A nanobody against the sulfur carrier protein ThiS

The target is ThiS from Leptospirillum: MPGLKIFNPEKEGGILVVIVFVNGEKQELPASSTVQSASEYLGISGKHLVAELNLEILPRDIWSEKKLADGDHLEFIGFVGGGRQES

The starting binder is a nanobody (VHH): EVQVVESGGGLVQPGGSLRLSCAASGFTFTPSLSLMAWYRQAPGNQHERVAIILEDGSTDYPDSVKGRFTISRDNAKNTGYLQMNSLKSEDTAVYYCARIGYDEGLGRTSLYWGQGTQVTVSS

Here is the predicted structure of the unmutated complex.
């Protein structure tokens, strides 16, 4: 069973976060997040996935060095699944 | 040296069509590694993406142009296209092609923009 409750940070105290809008939805990500780590954190994947940060396409090989800041607008294009996650 | 050049803009009546071209040269990569997007910017607005074609040939469009615009490419010519049909006055803008390609001087993939081509839809 069920190990999901170990990922309930809302009850465990103040972890520093950045507020980023990902595909139009507000997300709270760890403060040191990059475009690469954000894709992993949110479970967004695709063989030919493209990221657009603040209306600028980012080459894939710089995602791991591109740090996110509060208020950034990030769009992932070409991800598989396309389905919504319920909150 | 990598160069990206748009062409095909012009004046057209509402309901008309235009085909934009995006020629690129100086890339040192296979065509299957190319990614291409079209953006547009009207005066006083932020630019917006109107089409993208991914390395696998899949495409994406915003609702504002879906069904009217079609992106394509001819990898043998290292050239991409934007077919614009059923044009409306709100499509009036400068259209820019964006390409990702390998930059041998930097040893990494870089983003390249063309200079833009004007599209004016007016009766």
């Amino acid at each position: 069973m069920p190990g999901l409750k170990i990922f309930n940070p809302e009850k465990e105290g103040g972890i520093l976060v950045v507020i980023v809008f990902v595909n139009g939805e507000k997300q709270e990500l760890p403060a040191s997040s990059t475009v690469q780590s954000a894709s992993e954190y949110l479970g967004i994947s695709g063989k030919h996935l493209v990221a657009e940060l603040n209306l600028e396409i980012l080459p894939r090989d710089i995602w791991s060095e591109k740090k996110l800041a509060d208020g950034d607008h990030l769009e992932f294009i070409g991800f598989v699944g396309g389905g919504r996650q319920e909150s | 040296e990598v160069q990206v050049v748009e062409s095909g803009g012009g004046l057209v009546q509402p309901g008309g069509s235009l085909r934009l071209s995006c020629a690129a040269s100086g890339f040192t990569f296979t065509p299957s590694l190319s990614l291409m997007a079209w953006y547009r910017q009207a005066p006083g607005n932020q630019h917006e993406r109107v089409a993208i074609i991914l390395e696998d040939g899949s495409t994406d469009y915003p609702d504002s142009v879906k069904g009217r615009f079609t992106i394509s490419r001819d990898n043998a010519k290292n050239t991409g296209y934007l077919q614009m049909n059923s044009l409306k006055s709100e499509d009036t803008a400068v259209y820019y092609c964006a390409r990702i390609g390998y930059d041998e001087g930097l040893g990494r993939t870089s983003l390249y923009w063309g200079q833009g081509t004007q599209v004016t839809v007016s009766s």

The site combines the target's strand residues Val50, Glu52 and Ile77, its loop residues His48, Leu55, Ile57 and Pro59, and the helical Asp61. The binder's CDR2 loop lies against His48, Val50 and Ile77, CDR1 also reaches Val50, and CDR3 meets Pro59 and Asp61. In the binder's framework, Tyr39 and Arg49 engage target Glu52, while Gln46 and His47 rest on target Leu55. Numbering is sequential along each chain and follows no antibody scheme.

All structures and outcomes are computed rather than measured, with each change in binding reflecting how a model rates the predicted interface. Each variant is made from, and compared with, the best design so far, called the template.

1. Leu54Thr + Asp56Leu alters two CDR2 residues, which rest on target Val50 and His48 respectively. The variant comes out behind in the prediction, and the model cannot place it reliably on the target. Either the loss of hydrocarbon beside Val50 or the loss of a polar partner for His48 could be responsible.

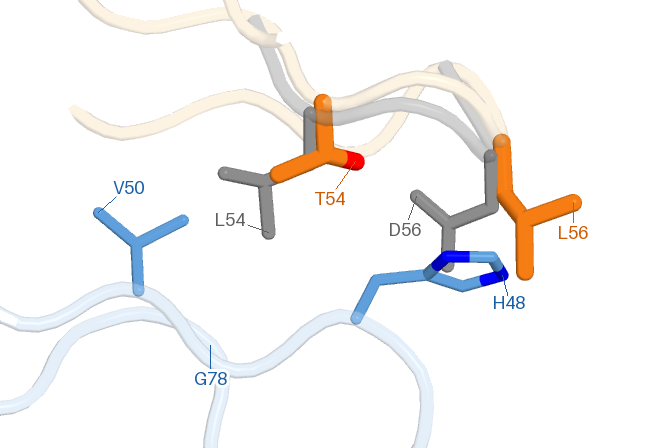
Leu54Thr + Asp56Leu laid onto the template's pose near target His48, Val50 and Gly78, with old side chains gray, new ones orange and target residues blue. These views use one predicted model apiece and draw its polar contacts as dashes; a bond that most other predictions lack is treated as absent in the text.

2. Leu54Phe puts an aromatic ring in place of the leucine that lies against target Val50. Computed binding goes down, and no dependable arrangement of the two chains emerges. Since both side chains are hydrophobic, shape may be the issue: a broad, rigid ring need not fit where leucine does.

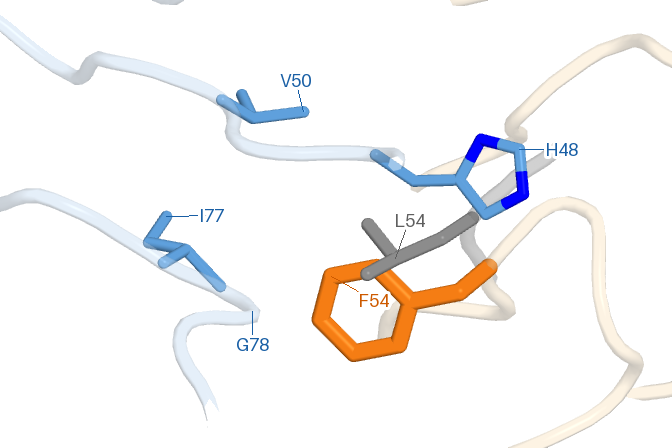
Leu54Phe beside target His48, Val50, Ile77 and Gly78.

3. Arg108His + Leu111Phe changes two CDR3 residues at the margin of the interface, where Arg108 grazes target Asp61 and Leu111 brushes target Ile57 and Pro59. The pair is predicted to be harmful. Its contacts are uncertain, and the loss of positive charge near Asp61 cannot be separated from the added bulk at position 111.

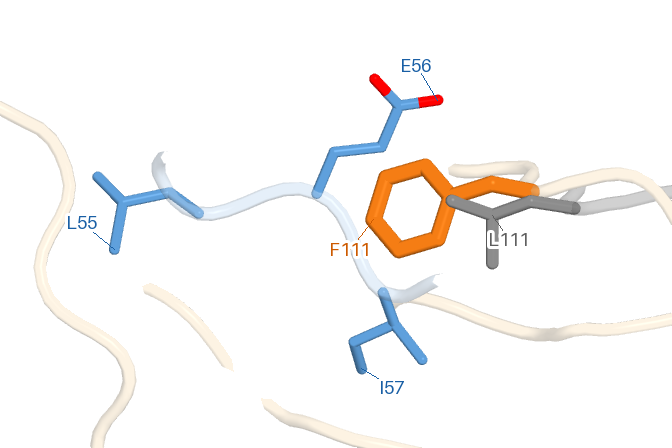
Leu111Phe with target Leu55, Glu56 and Ile57.

4. Ile52Val + Arg108Ser shortens two side chains. Ile52, in CDR2, sits against target Val50 and Ile77, whereas Arg108 only just reaches target Asp61. By the model, this variant is less likely to bind, and its position on the target is unresolved. Thinner hydrophobic packing, the missing charge or both may contribute.

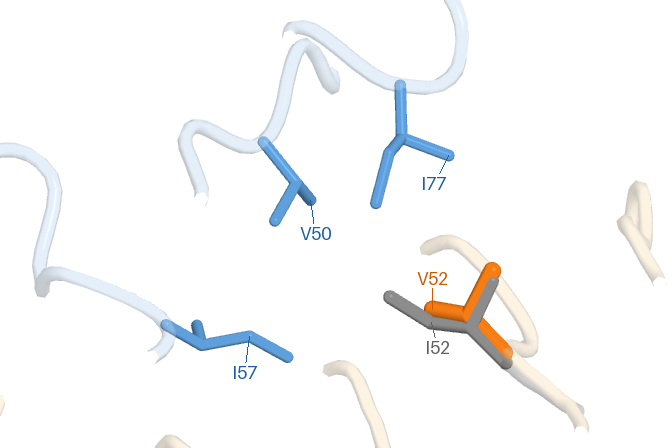
Ile52Val among target Val50, Ile57 and Ile77.

5. Glu55Ile replaces a CDR2 glutamate that lies against target His48 and forms a hydrogen bond with it. The substitution comes out behind in the prediction. There is no trustworthy complex to inspect, but an isoleucine side chain cannot make that bond, which suggests that the histidine is better served by a polar neighbor.

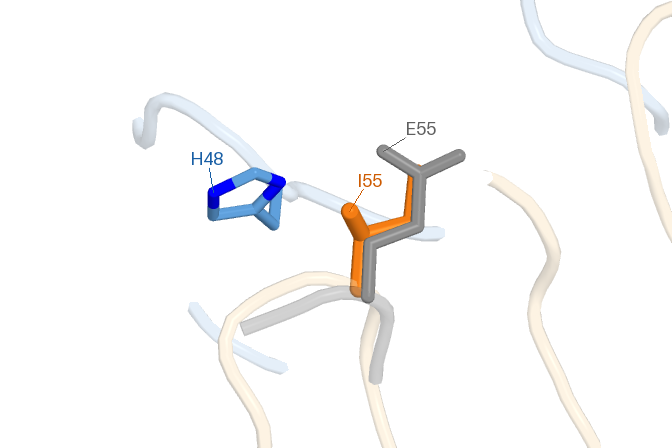
Glu55Ile laid onto the template's pose beside target His48.

6. Glu55Thr + Thr109Asn changes the same partner of target His48, along with a CDR3 threonine that touches target Pro59 and bonds to target Asp61 through both backbone and side chain. Computed binding falls, with no clear docking geometry. Both replacements are polar, so polarity without the appropriate reach or charge may be insufficient at one or both positions.

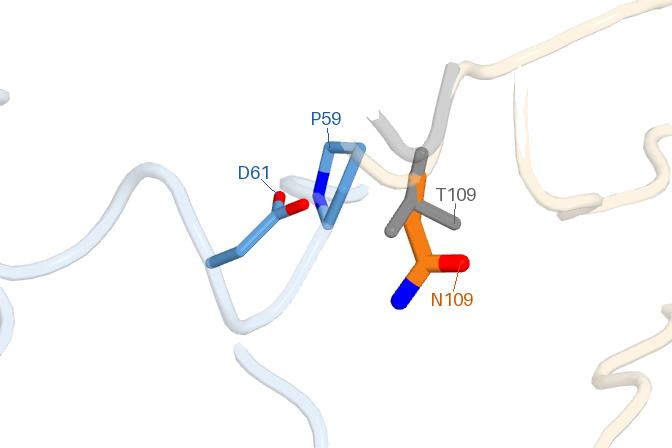
Thr109Asn laid onto the template's pose near target Pro59 and Asp61.

7. Ile52Val, now alone, removes one carbon from the side chain that meets target Val50 and Ile77. This is predicted to be harmful, and the model settles on no convincing complex. Valine thus carries a cost without any change at binder position 108, probably because it fills this hydrophobic patch less completely.

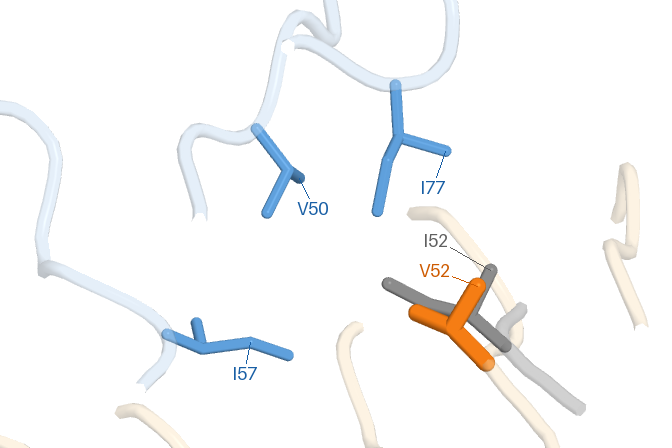
Ile52Val with target Val50, Ile57 and Ile77.

8. Asp60Tyr + Ile100Met replaces a CDR2 aspartate lying on target Ile77 and a CDR3 isoleucine lying on target Pro59. The variant comes out far ahead in the prediction and becomes the template. Tyr60 covers Ile77 and extends to target Gly78, while Met100 keeps the proline contact. An aromatic ring plausibly suits this nonpolar surface better than a carboxylate, which is costly to withdraw from water, although the gain can be assigned only to the pair.

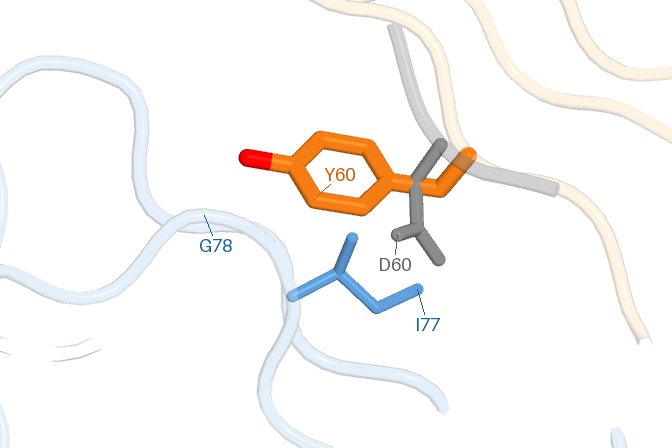
Asp60Tyr beside target Ile77 and Gly78.

9. Thr109Asp introduces a negative charge where the template's threonine touches target Pro59 and makes a backbone hydrogen bond to target Asp61. Computed binding goes up, and the substitution is carried forward. Asp109 keeps the backbone bond, loses the proline contact and sits close to the like charge of Asp61, which would ordinarily be unfavorable. Binder Arg108 now settles against Asp61 and may offset the repulsion, but the contacts do not fully explain the gain.

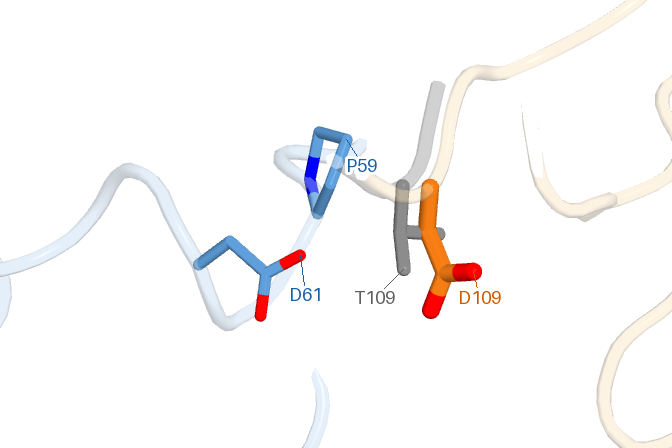
Thr109Asp with target Pro59 and Asp61.

10. Leu33Ser + Met36Val shrinks two CDR1 residues, neither in steady contact with the target. The pair is predicted to be helpful and joins the template. The new residues make no steady contact either. Elsewhere, binder Tyr39 gains packing against target Glu52, and binder Arg108 loses its packing against target Asp61. An indirect effect on loop shape is possible, but no direct interaction accounts for the result.

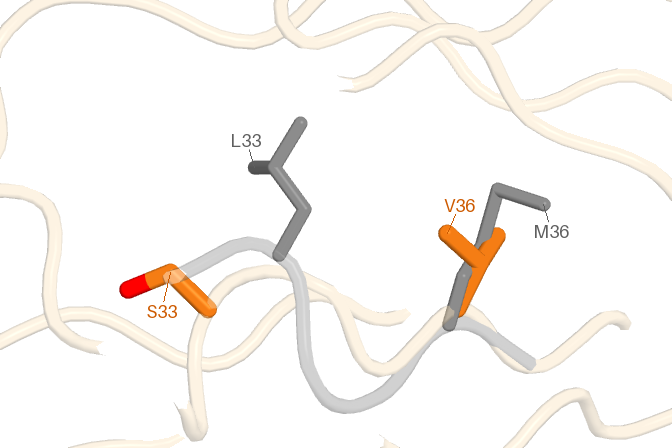
Leu33Ser + Met36Val, with no target residue close enough to be drawn.

11. Asp103Asn + Ser110Lys makes CDR3 more positive at two positions that have no consistent target partner. Computed binding stays about the same, so the template is retained. Asn103 remains out of contact and Lys110 merely skims target Pro59. These side chains probably lie too far toward the solvent for their charges to matter much.

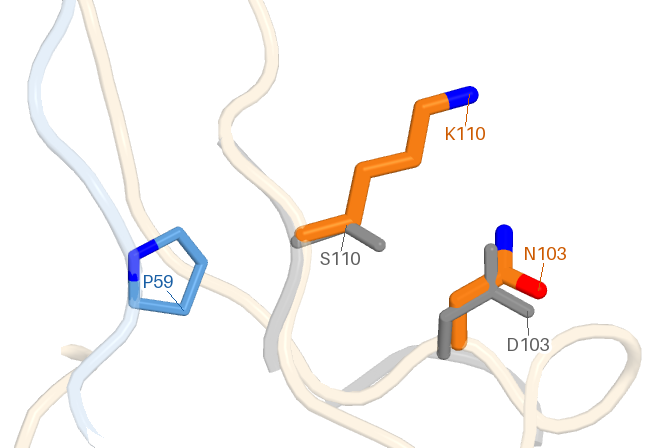
Asp103Asn + Ser110Lys with target Pro59.

12. Met100Leu + Leu111Pro alters two CDR3 residues that both lie against target Ile57 in the current template. By the model, the variant is less likely to bind. Leu100 still meets Ile57, whereas Pro111 meets target Pro59 instead. Reduced coverage of Ile57, or proline's constraint on the loop backbone, could explain the decline, though the branched leucine may also contribute.

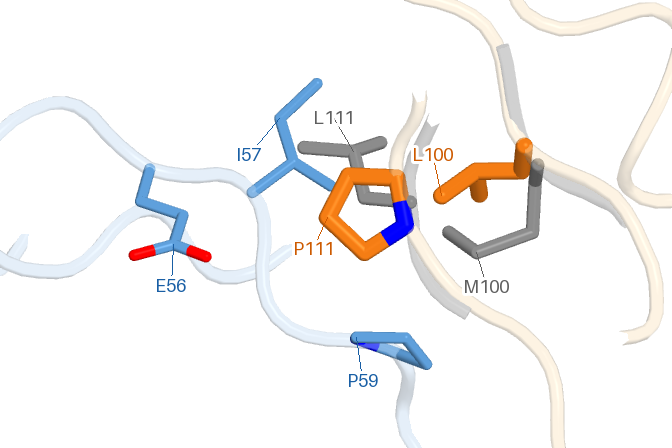
Met100Leu + Leu111Pro near target Glu56, Ile57 and Pro59.

13. Ala37Val + Met100Tyr enlarges a CDR1 alanine with no steady target contact and the methionine that rests on target Ile57. The pair comes out behind in the prediction. Val37 reaches Ile57, while Tyr100 lies against target Pro59 and Arg60 and hydrogen bonds to the latter's backbone. However, binder Tyr39 loses its packing on target Glu52, as does binder Leu111 on Ile57. The added bulk seems to create contacts at the expense of more useful ones.

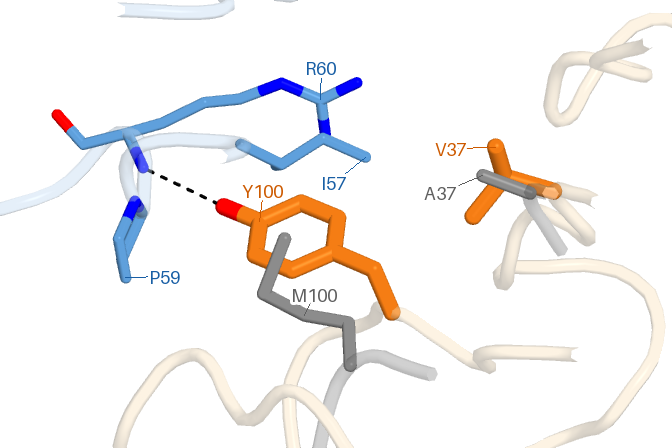
Ala37Val + Met100Tyr with target Ile57, Pro59 and Arg60.

14. Leu54Tyr + Arg108Tyr places rings at two lightly engaged positions. In this template, Leu54 only brushes target His48, Val50, Ile77 and Gly78, and Arg108 grazes target Asp61. Computed binding drops sharply, leaving no reliable picture of the complex. Together with Leu54Phe, this suggests that position 54 accommodates rings poorly, although removing the arginine beside binder Asp109 may also be costly.

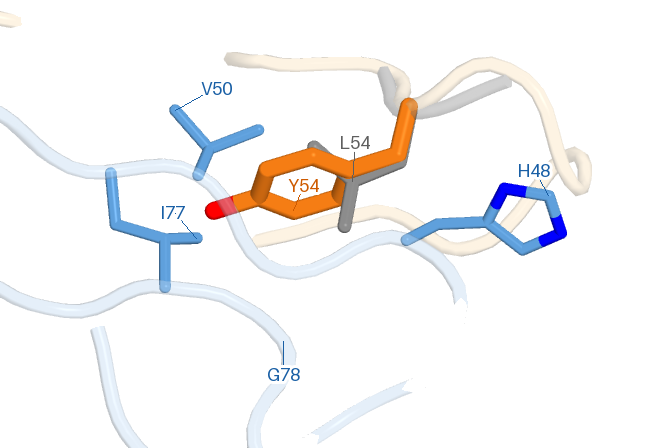
Leu54Tyr laid onto the template's pose near target His48, Val50, Ile77 and Gly78.

15. Ser110Lys, by itself, replaces a CDR3 serine that has no lasting contact with the target. It is predicted to be harmless but brings no clear benefit, and it is not kept. The lysine again just reaches target Pro59, while binder Tyr39 loses its packing on target Glu52. That packing, taken alone, therefore seems to count for little.

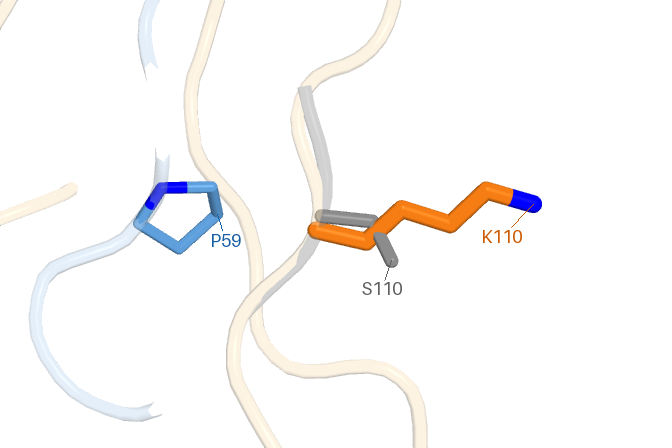
Ser110Lys near target Pro59.

16. Ile52Leu moves a branch in the side chain that now rests on target Val50, without changing its size. The variant falls behind in the prediction. Leu52 meets target Ile77 instead of Val50, and binder Arg49 loses its own contact with Ile77. Since valine is also disfavored, this position appears to need both the volume and the shape of isoleucine.

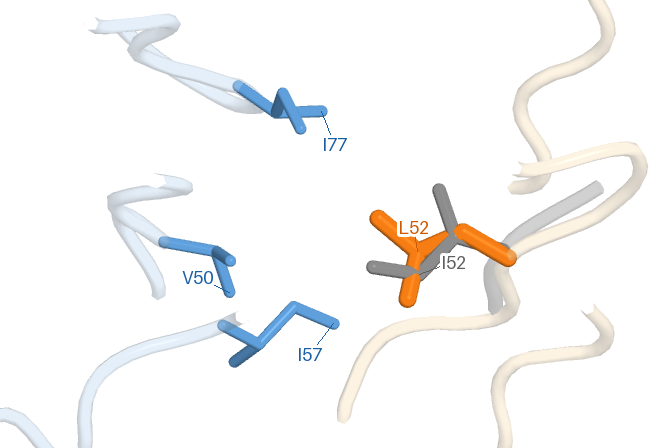
Ile52Leu among target Val50, Ile57 and Ile77.

17. Leu54Ile + Tyr60Asn changes the leucine that skims target His48, Val50, Ile77 and Gly78, and the tyrosine that covers target Ile77, Gly78 and Gln85. The model finds this variant far less likely to bind. Ile54 lies against His48, Asn60 keeps Ile77, and both touch target Phe79, but the packing on Gly78 and Gln85 is gone. Losing the broad ring is a plausible cause, consistent with variant 8, although neither variant isolates position 60.

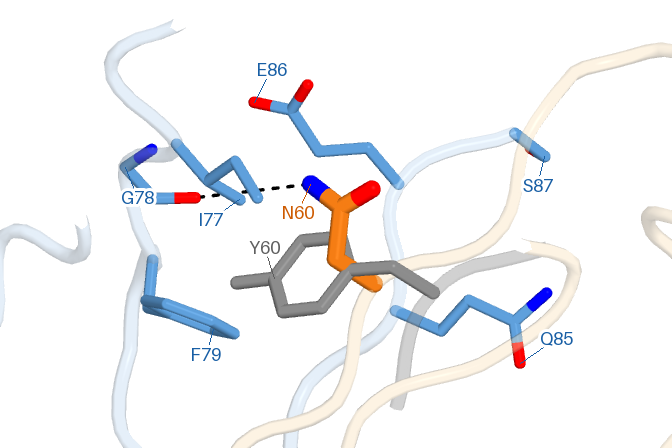
Tyr60Asn with target Ile77, Gly78, Phe79 and Gln85 to Ser87.

18. Ile52Val + Leu111Gly trims the residue on target Val50 and removes a side chain that rests on target Ile57. The combination is predicted to be very harmful, and the binder's placement becomes uncertain. Valine is already unfavorable in an earlier template, and glycine may compound the loss by uncovering Ile57 and loosening CDR3.

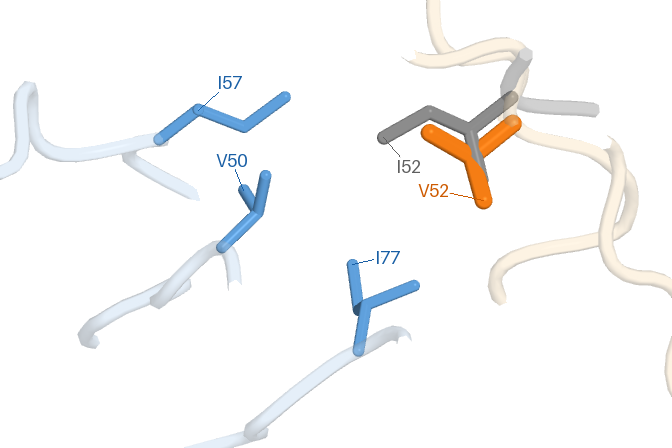
Ile52Val beside target Val50, Ile57 and Ile77.

The best design overall is variant 10, which carries Leu33Ser + Met36Val + Asp60Tyr + Ile100Met + Thr109Asp. It comes out far ahead of the start in the prediction, and its interface is modelled with moderate confidence.

Its sequence is: EVQVVESGGGLVQPGGSLRLSCAASGFTFTPSSSLVAWYRQAPGNQHERVAIILEDGSTYYPDSVKGRFTISRDNAKNTGYLQMNSLKSEDTAVYYCARMGYDEGLGRDSLYWGQGTQVTVSS

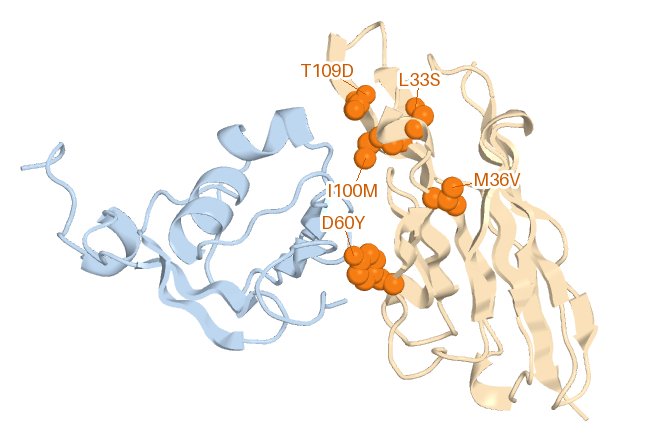
The whole final complex, with the target pale blue, the binder pale orange and the side chains that differ from the start as orange spheres.

The predictions favor a binder that covers the hydrophobic residues of ThiS with closely fitting side chains. In CDR2, that means isoleucine at position 52 against target Val50, leucine at 54, and tyrosine at 60 across target Ile77, Gly78 and Gln85. In CDR3, it means the flexible Met100 and aliphatic Leu111 against target Ile57. The evidence is most direct for position 52, since positions 60, 100 and 111 change only in pairs.

Around this core, the favored design keeps polar partners. Binder Glu55 and Asp56 flank target His48, and binder Asp109 rests on target Pro59 with a backbone hydrogen bond to Asp61, where the model prefers it to threonine despite the like charge. In the framework, Tyr39 and Arg49 hold target Glu52 through a hydrogen bond and a salt bridge, and Gln46 and His47 cover target Leu55, though no variant tests these four. The smaller CDR1 pair Ser33 and Val36 is also favored, while added positive charge at binder positions 103 and 110 makes little difference.

The predictions argue against shortening or rebranching binder Ile52, placing a ring at 54 and putting a hydrophobic isoleucine at 55. With less certainty, they also disfavor giving up the ring at 60, crowding positions 37 and 100, and replacing the leucine at 111.